The target is a DUF4351 domain-containing protein from Planctomycetia.

Target sequence: MLESPLIDELVMEKYGDLLTEKTRQAACETAQRAIRTVLETRFGEVPRDLVEEIESVELDDQLQTLTRTAAACPDLDAFRRAVARS

Starting binder: VSKESKDEKIAKKKIKKQAKKQIIPAIANQIEIIKILEEMLKEVKKKLKKKKKKGSSGAEELEELIIRINIGINRLKKDLDKLKELLIAILAIV

A model of the two together, with the target as the first chain:
């Protein structure tokens, strides 16, 4: 039985940090996929260089703005300019 | 199963709070974007109906767009379900 109060506290610290990071990653990756899906739906295949730019954006507020831009932009070049400004 | 200390209970509440902070807004954003695509689908279907009434060309392009929009909506809905499942799993485990 590995039930030391100090060891339990250390495990919870590590487990909590890992879970928080995995949760952040899941939310980030979902937003990136949503952007790609909207662009592919509207405009067809998204160029690889633009996919890489989308995958470099990790901040939640930037991803939310870009998702709405992907839905509203008039063309892919307009989206390219928006992601370059983020 | 050992009894949780007060510090362990506080740590678990903090983990659950952080997961909700990150996942709930992501769920809300995903729902909003799905609704936007669903409205787009309605508008494209309306345009298609008008073209068929008039016998105008271009109906095939709109039919293809409808198919792509439905595929996109289904992908977004699958990712929404994954976000919901993740939150449920974290709240159940922790």
């Amino acid at each position: 039985m590995l039930e030391s109060p100090l060891i339990d506290e250390l495990v919870m610290e590590k487990y909590g940090d890992l879970l928080t990071e995995k949760t952040r990653q899941a939310a980030c990756e979902t937003a990136q996929r949503a952007i790609r899906t909207v662009l592919e739906t509207r405009f067809g295949e998204v160029p690889r260089d633009l996919v890489e730019e989308i995958e470099s954006v990790e901040l939640d507020d930037q991803l939310q703005t870009l998702t709405r831009t992907a839905a509203a932009c008039p063309d892919l070049d307009a989206f390219r300019r928006a992601v370059a400004r983020s | 199963v050992s009894k949780e200390s007060k510090d362990e209970k506080i740590a678990k509440k903090k983990i659950k709070k952080q997961a909700k902070k990150q996942i709930i807004p992501a769920i809300a954003n995903q729902i909003e974007i799905i609704k936007i695509l669903e409205e787009m689908l309605k508008e494209v279907k309306k345009k298609l109906k008008k073209k068929k009434k008039k016998g105008s060309s271009g109906a095939e392009e709109l039919e293809e767009l409808i198919i792509r929009i439905n595929i996109g909506i289904n992908r977004l809905k699958k990712d929404l379900d994954k976000l919901k499942e993740l939150l449920i799993a974290i709240l159940a485990i922790v």

All structures and changes in binding described here are predicted, not measured.

## Round 1

With A11→L in helix 1 and L86→F and L87→F in helix 2, the modelled complex seems more tightly bound. Binder A11 only grazes target M12, whereas leucine packs against it. F86 spreads across target K22, T23 and A26, where leucine just brushes A26. Position 87 makes no lasting contact either way. Added hydrophobic contact plausibly explains the gain, and all three swaps enter the current lead.

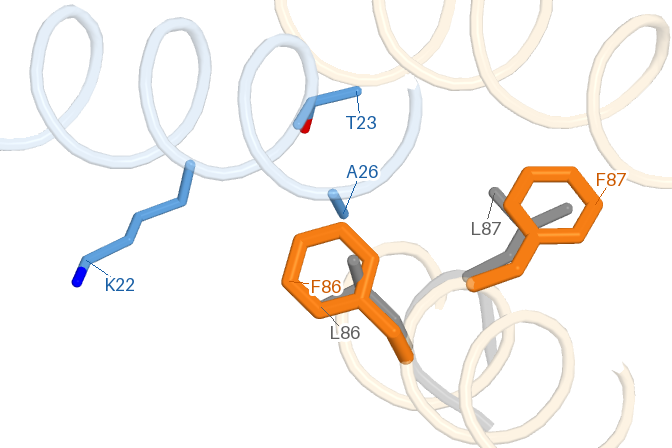
L86→F and L87→F with target K22, T23 and A26; old side chains are gray, new ones orange and target residues blue. Throughout, dashed lines are the polar contacts of just the one model drawn; some don't hold up in repeat predictions, and the text doesn't count them.

## Round 2

The next variant carries I23→V, Q30→Y and L37→T in helix 1, and its predicted binding is far weaker than the current lead's. Y30 packs against target T30 and A34 and hydrogen-bonds to the T30 backbone. However, the shorter V23 nearly loses target T23, T37 gives up a faint contact with target T41, and binder I36 leaves target A71. The lost packing may outweigh what tyrosine adds.

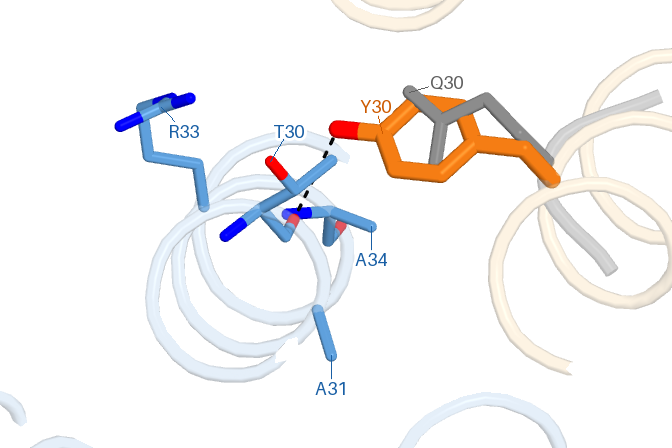
Q30→Y with target T30, A31, R33 and A34.

## Round 3

The variant combining L37→T with R75→K and L83→Y in helix 2 is dropped, as it is predicted to bind much worse. K75 rests on target T37 without arginine's salt bridge to target E40. Y83 trades target T30 for A27 while keeping A26, and binder I36 again leaves target A71. The missing bridge is a suspect, but so is L37→T, shared with round 2.

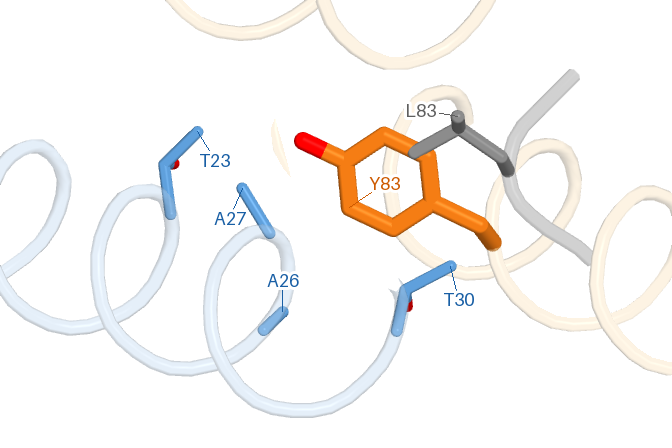
L83→Y with target T23, A26, A27 and T30.

## Round 4

Set against the current lead, the variant with E32→A in helix 1 and R68→E in helix 2 binds far more weakly in the model. Alanine cannot keep the salt bridge from binder E32 to target R68. Glutamate cannot donate the hydrogen bond that the binder's own R68 gives to the target T41 backbone. The pose shifts, and packing on target A71 and R42 goes too, suggesting that these polar links help seat the binder.

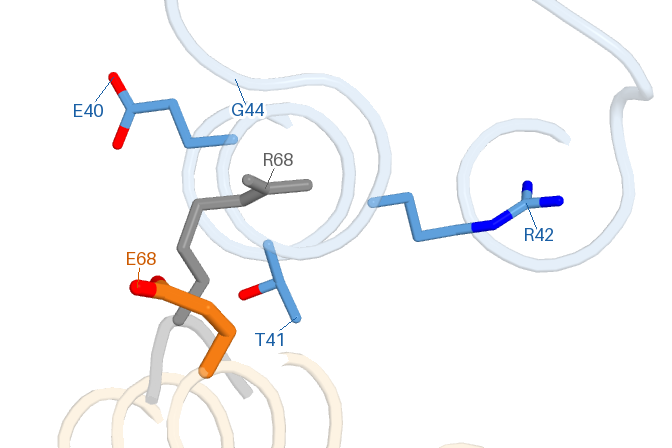
Binder R68→E with target E40, T41, R42 and G44.

## Round 5

If the binder takes on R68→K and D79→E in helix 2, its engagement with the target is predicted to be severely impaired. Both swaps conserve charge, and E79 keeps the packing and salt bridge with target R33. K68, though, loses the hydrogen bond to the target T41 backbone. That is the likelier cause, hinting that arginine's reach and shape matter beyond its charge.

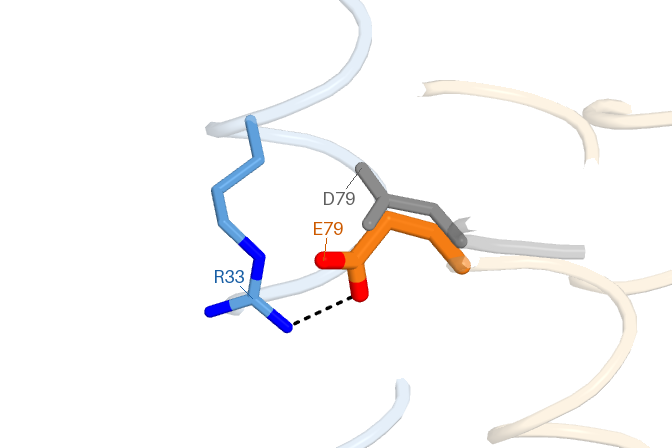
D79→E with target R33.

## Round 6

With E8→W, I15→L and Q30→I in helix 1, the modelled complex seems more loosely bound. W8 and I30 turn glancing contacts into packing on target M12 and T30, respectively. L15 keeps target G16 but loses L19, and packing on target A27 and R33 fades elsewhere. With gains and losses mixed, the contacts do not single out a cause.

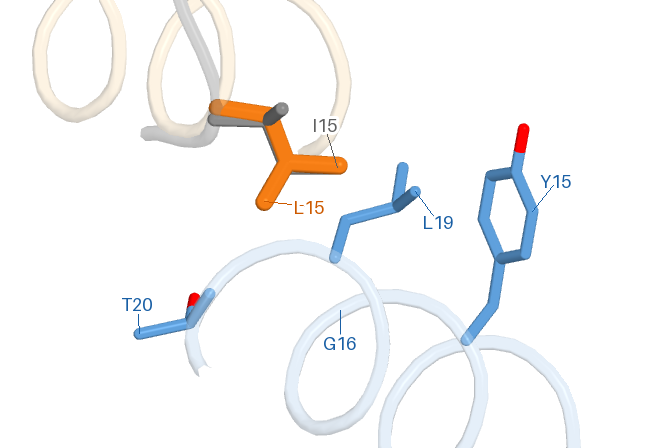
I15→L with target Y15, G16, L19 and T20.

## Round 7

Here the swaps are Q22→Y and I33→L in helix 1 and G72→Y in helix 2, and predicted binding falls far below the current lead's. The variant cannot be placed reliably, so its contacts are unknown. In the lead, Q22 lies on target T23 and R24, hydrogen-bonding to the R24 backbone, and I33 meets target T67. G72 sits beside target T37 and T41, where a tyrosine ring may not fit.

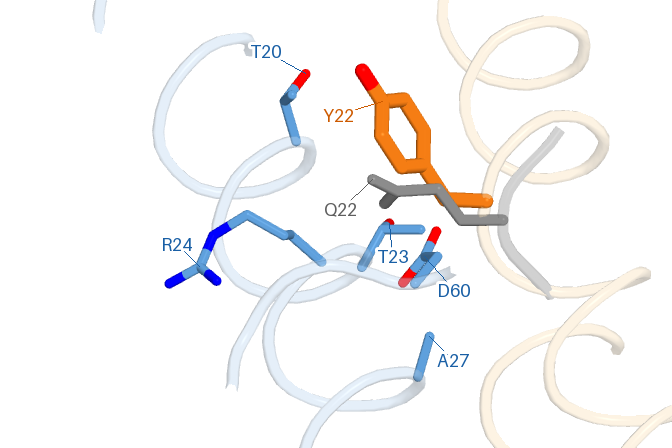
Q22→Y, laid onto the earlier design's pose, with target T20, T23, R24, A27 and D60.

## Round 8

The variant with E8→Q and I15→L in helix 1 shows no real gain or loss in predicted binding, so the current lead stays. Q8 only skims target E9 and M12. L15 again loses target L19, while binder Q18 gains a hydrogen bond to target T20. Leucine seems tolerable at 15, which points to W8 or I30 as the trouble in round 6.

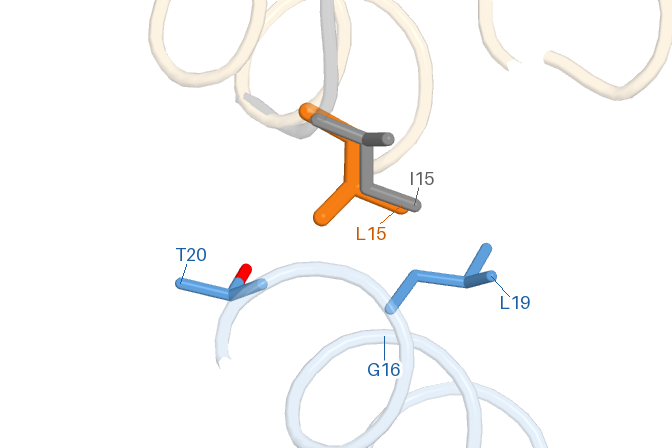
I15→L with target G16, L19 and T20.

## Round 9

Compared with the current lead, the variant with A19→I and N29→L in helix 1 is predicted to bind more tightly. Binder N29 hardly reaches target Q64, T67 and R68, but leucine packs against them, probably using their nonpolar carbons. I19 touches target L19 and T23 only lightly. Elsewhere, binder I15 lets go of target L19, I90 settles onto it, and the I93 backbone hydrogen-bonds to target Y15. The swaps share the credit, and both join the current lead.

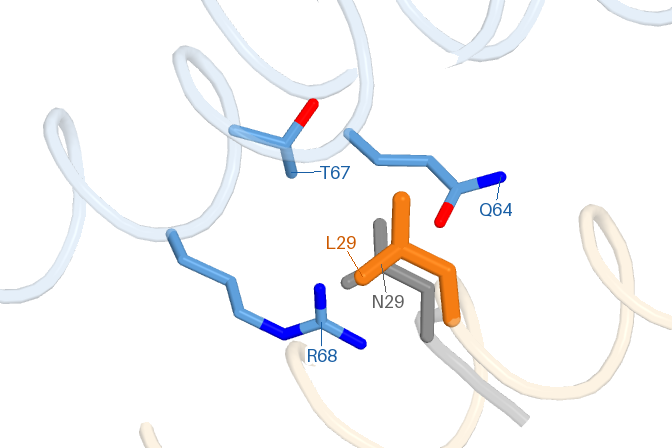
N29→L with target Q64, T67 and R68.

## Round 10

If the binder takes on L11→F and I19→V in helix 1, its predicted engagement is about preserved. F11 adds target G16 to leucine's contacts with M12 and E13, and V19 packs on target T23. Meanwhile, binder K12 leaves target M12, and I90 and V94 leave target L19 as I15 returns to it. These changes seem to cancel, and neither swap is kept.

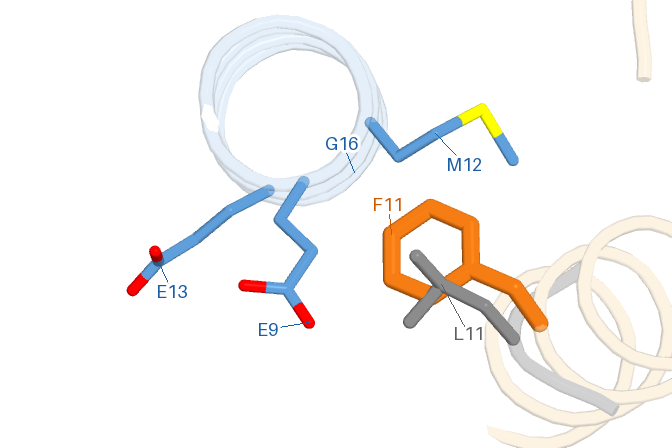
L11→F with target E9, M12, E13 and G16.

## Round 11

With I15→M in helix 1 and G72→L in helix 2, the modelled complex seems far more loosely bound. No dependable pose emerges to show whether methionine keeps isoleucine's packing on target M12 and G16. As in round 7, a bulky residue replaces G72, so crowding against target T37 and T41 is a reasonable guess.

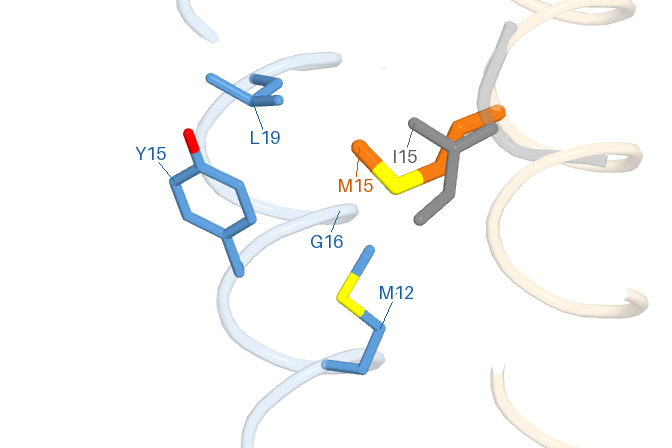
I15→M, laid onto the earlier design's pose, with target M12, Y15, G16 and L19.

## Round 12

This variant carries I33→E in helix 1 with L65→P and D79→K in helix 2, and its predicted binding is much weaker than the current lead's. Its placement is uncertain, and any of the swaps could be responsible. E33 puts a charge where isoleucine packs on target T67, proline may disrupt the helix near target T41, and K79 would repel target R33, which aspartate attracts.

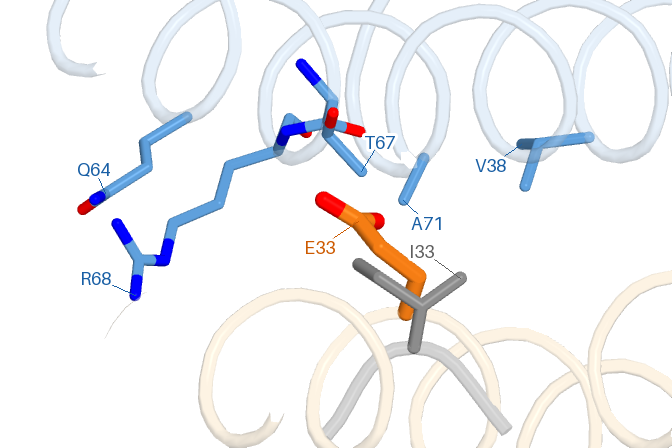
I33→E, laid onto the earlier design's pose, with target V38, Q64, T67, R68 and A71.

## Round 13

The variant with L76→N and F86→K in helix 2 is predicted to bind far worse and is set aside. Polar N76 keeps target T37 but loses A34, whose methyl group suits leucine. K86 retains only a slight touch on target A26 and may bring positive charge near target K22. Both sites lose hydrophobic contact, so either could account for the drop.

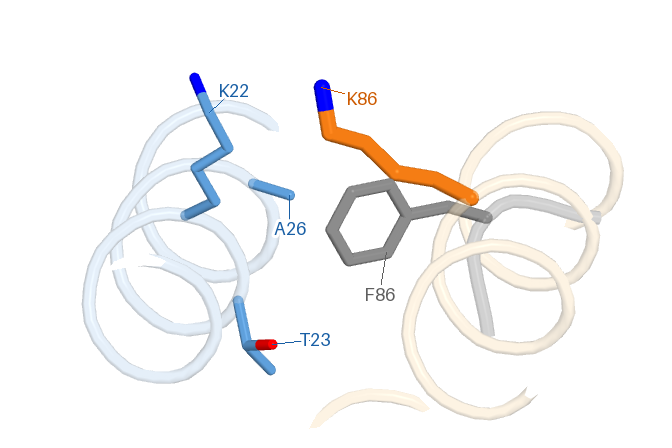
F86→K with target K22, T23 and A26.

## Round 14

Against the current lead, the variant with E8→D in helix 1 and L76→Y in helix 2 is computed to bind far more weakly. The model finds no convincing arrangement for it. Binder E8 has no stable target contact to lose, so suspicion falls on Y76, which may be too large for leucine's place against target A34 and T37.

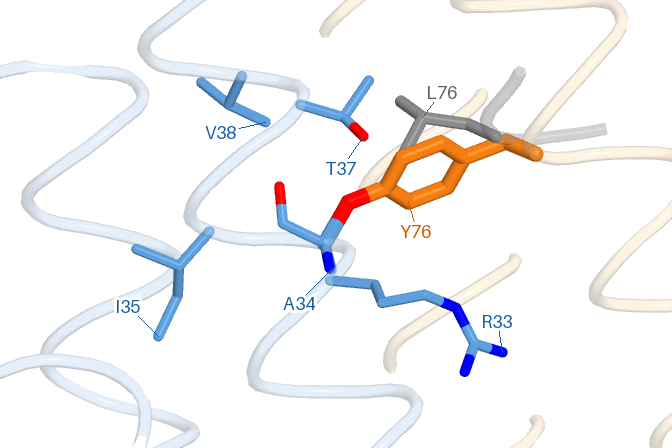
L76→Y with target R33, A34, I35, T37 and V38.

## Round 15

If the binder takes on Q22→I in helix 1 with E63→K and I93→L in helix 2, its engagement will likely be preserved. I22 adds target T23 to the existing R24 contact, while position 63 stays off the interface. L93 keeps the packing on target L19 and the hydrogen bond to target Y15, which comes from the binder's backbone. Binder V94 slips off target L19, and the current lead stands.

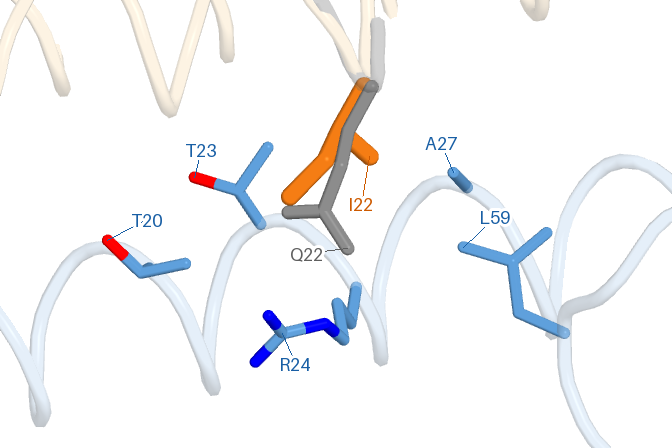
Q22→I with target T20, T23, R24, A27 and L59.

## Round 16

With Q18→M in helix 1 and R68→K and G72→N in helix 2, the modelled complex seems much more loosely bound. There is no trustworthy pose to inspect. Binder Q18 only grazes target T20, but the other swaps remove the arginine that bonds to the target T41 backbone and fill the space beside T37 and T41. Both echo earlier losses.

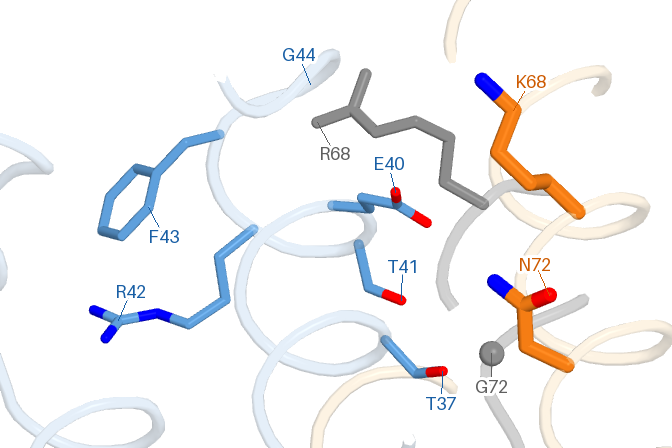
Binder R68→K and G72→N with target T37, E40, T41, R42, F43 and G44.

## Round 17

Q18→M now comes with D79→Q in helix 2, and predicted binding is far weaker than the current lead's. M18 gains packing on target T20 and R24. Q79 still lies against target R33 and hydrogen-bonds to target T37 and the A34 backbone, but being neutral, it forms no salt bridge. The new contacts may not repay that loss, although M18 cannot be cleared and binder I93 also loses its bond to target Y15.

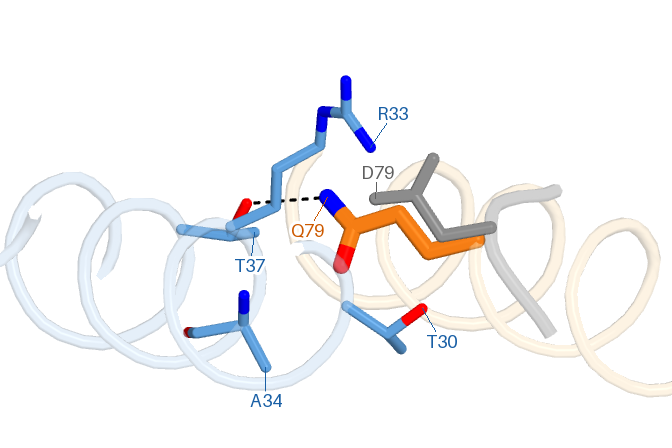
D79→Q with target T30, R33, A34 and T37.

## Round 18

The variant with Q22→I and I33→A in helix 1 brings no predicted gain or loss and is not adopted. I22 again spans target T23 and R24. A33 is too short to pack on target T67, but binder Q30 and L37 settle onto target T30 and T41, respectively, perhaps compensating. A large side chain at 33 appears dispensable in this setting.

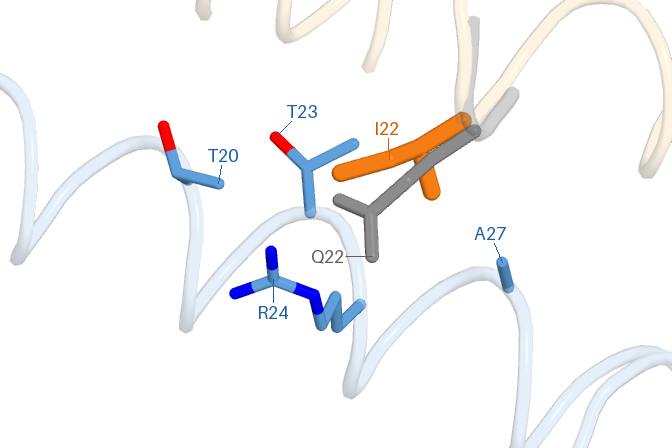
Q22→I with target T20, T23, R24 and A27.

## Round 19

With I15→T and Q22→I in helix 1 and F86→Q in helix 2, the variant is predicted to bind about as well as the current lead, which stays. T15 keeps target G16 but loses M12, and I22 again adds target T23. Q86 gives up the ring's packing, while binder I90 takes over target K22 and T23. F86 thus looks replaceable, making N76 or lysine's charge the likelier problem in round 13.

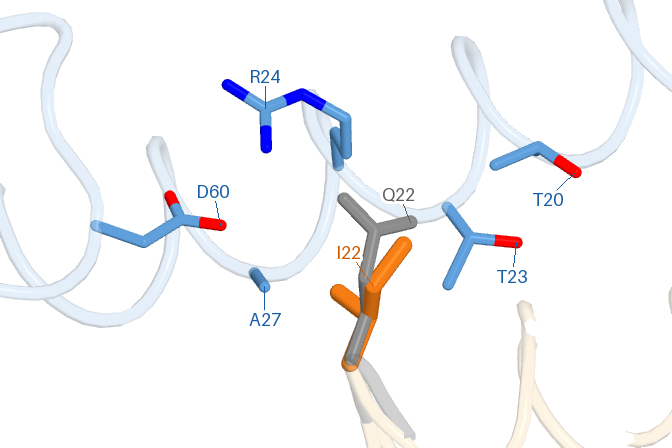
Q22→I with target T20, T23, R24, A27 and D60.

## What the predictions favor

The best design overall comes from round 9 and carries A11→L, A19→I, N29→L, L86→F and L87→F. It has a confidently modelled interface and is predicted to bind better than the start.

Final binder: VSKESKDEKILKKKIKKQIKKQIIPAIALQIEIIKILEEMLKEVKKKLKKKKKKGSSGAEELEELIIRINIGINRLKKDLDKLKEFFIAILAIV

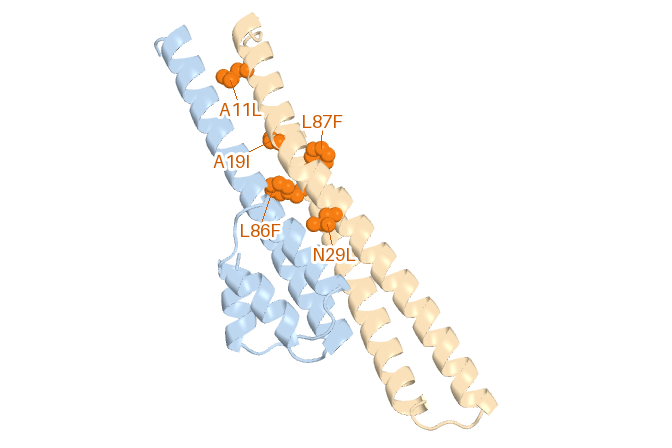
The final complex, with the target pale blue, the binder pale orange and side chains changed from the start as orange spheres.

The predictions favor a binder with polar anchors set among hydrophobic contacts. On helix 2, they favor arginine at 68 for the target T41 backbone, arginine at 75 for target E40, and an acid at 79 for target R33. On helix 1, E32 pairs with target R68. Every variant that loses one of these links fares much worse, though always with other swaps present.

Around the anchors, the models favor leucine at binder 76 against target A34 and T37, leucine at 83 against target A26 and T30, and isoleucine at 23 against target T23. The gains accompany new nonpolar packing: binder L11 on target M12, L29 on target Q64, T67 and R68, and F86 on target K22, T23 and A26. Binder positions 11, 15, 19, 22, 33, 86 and 93 allow some variation.

The changes to avoid, on these predictions, are any side chain in place of binder G72, a polar or bulky residue at 76, threonine at 37, and lysine as a stand-in for either anchoring arginine. Extra contacts elsewhere do not appear to make up for a lost anchor.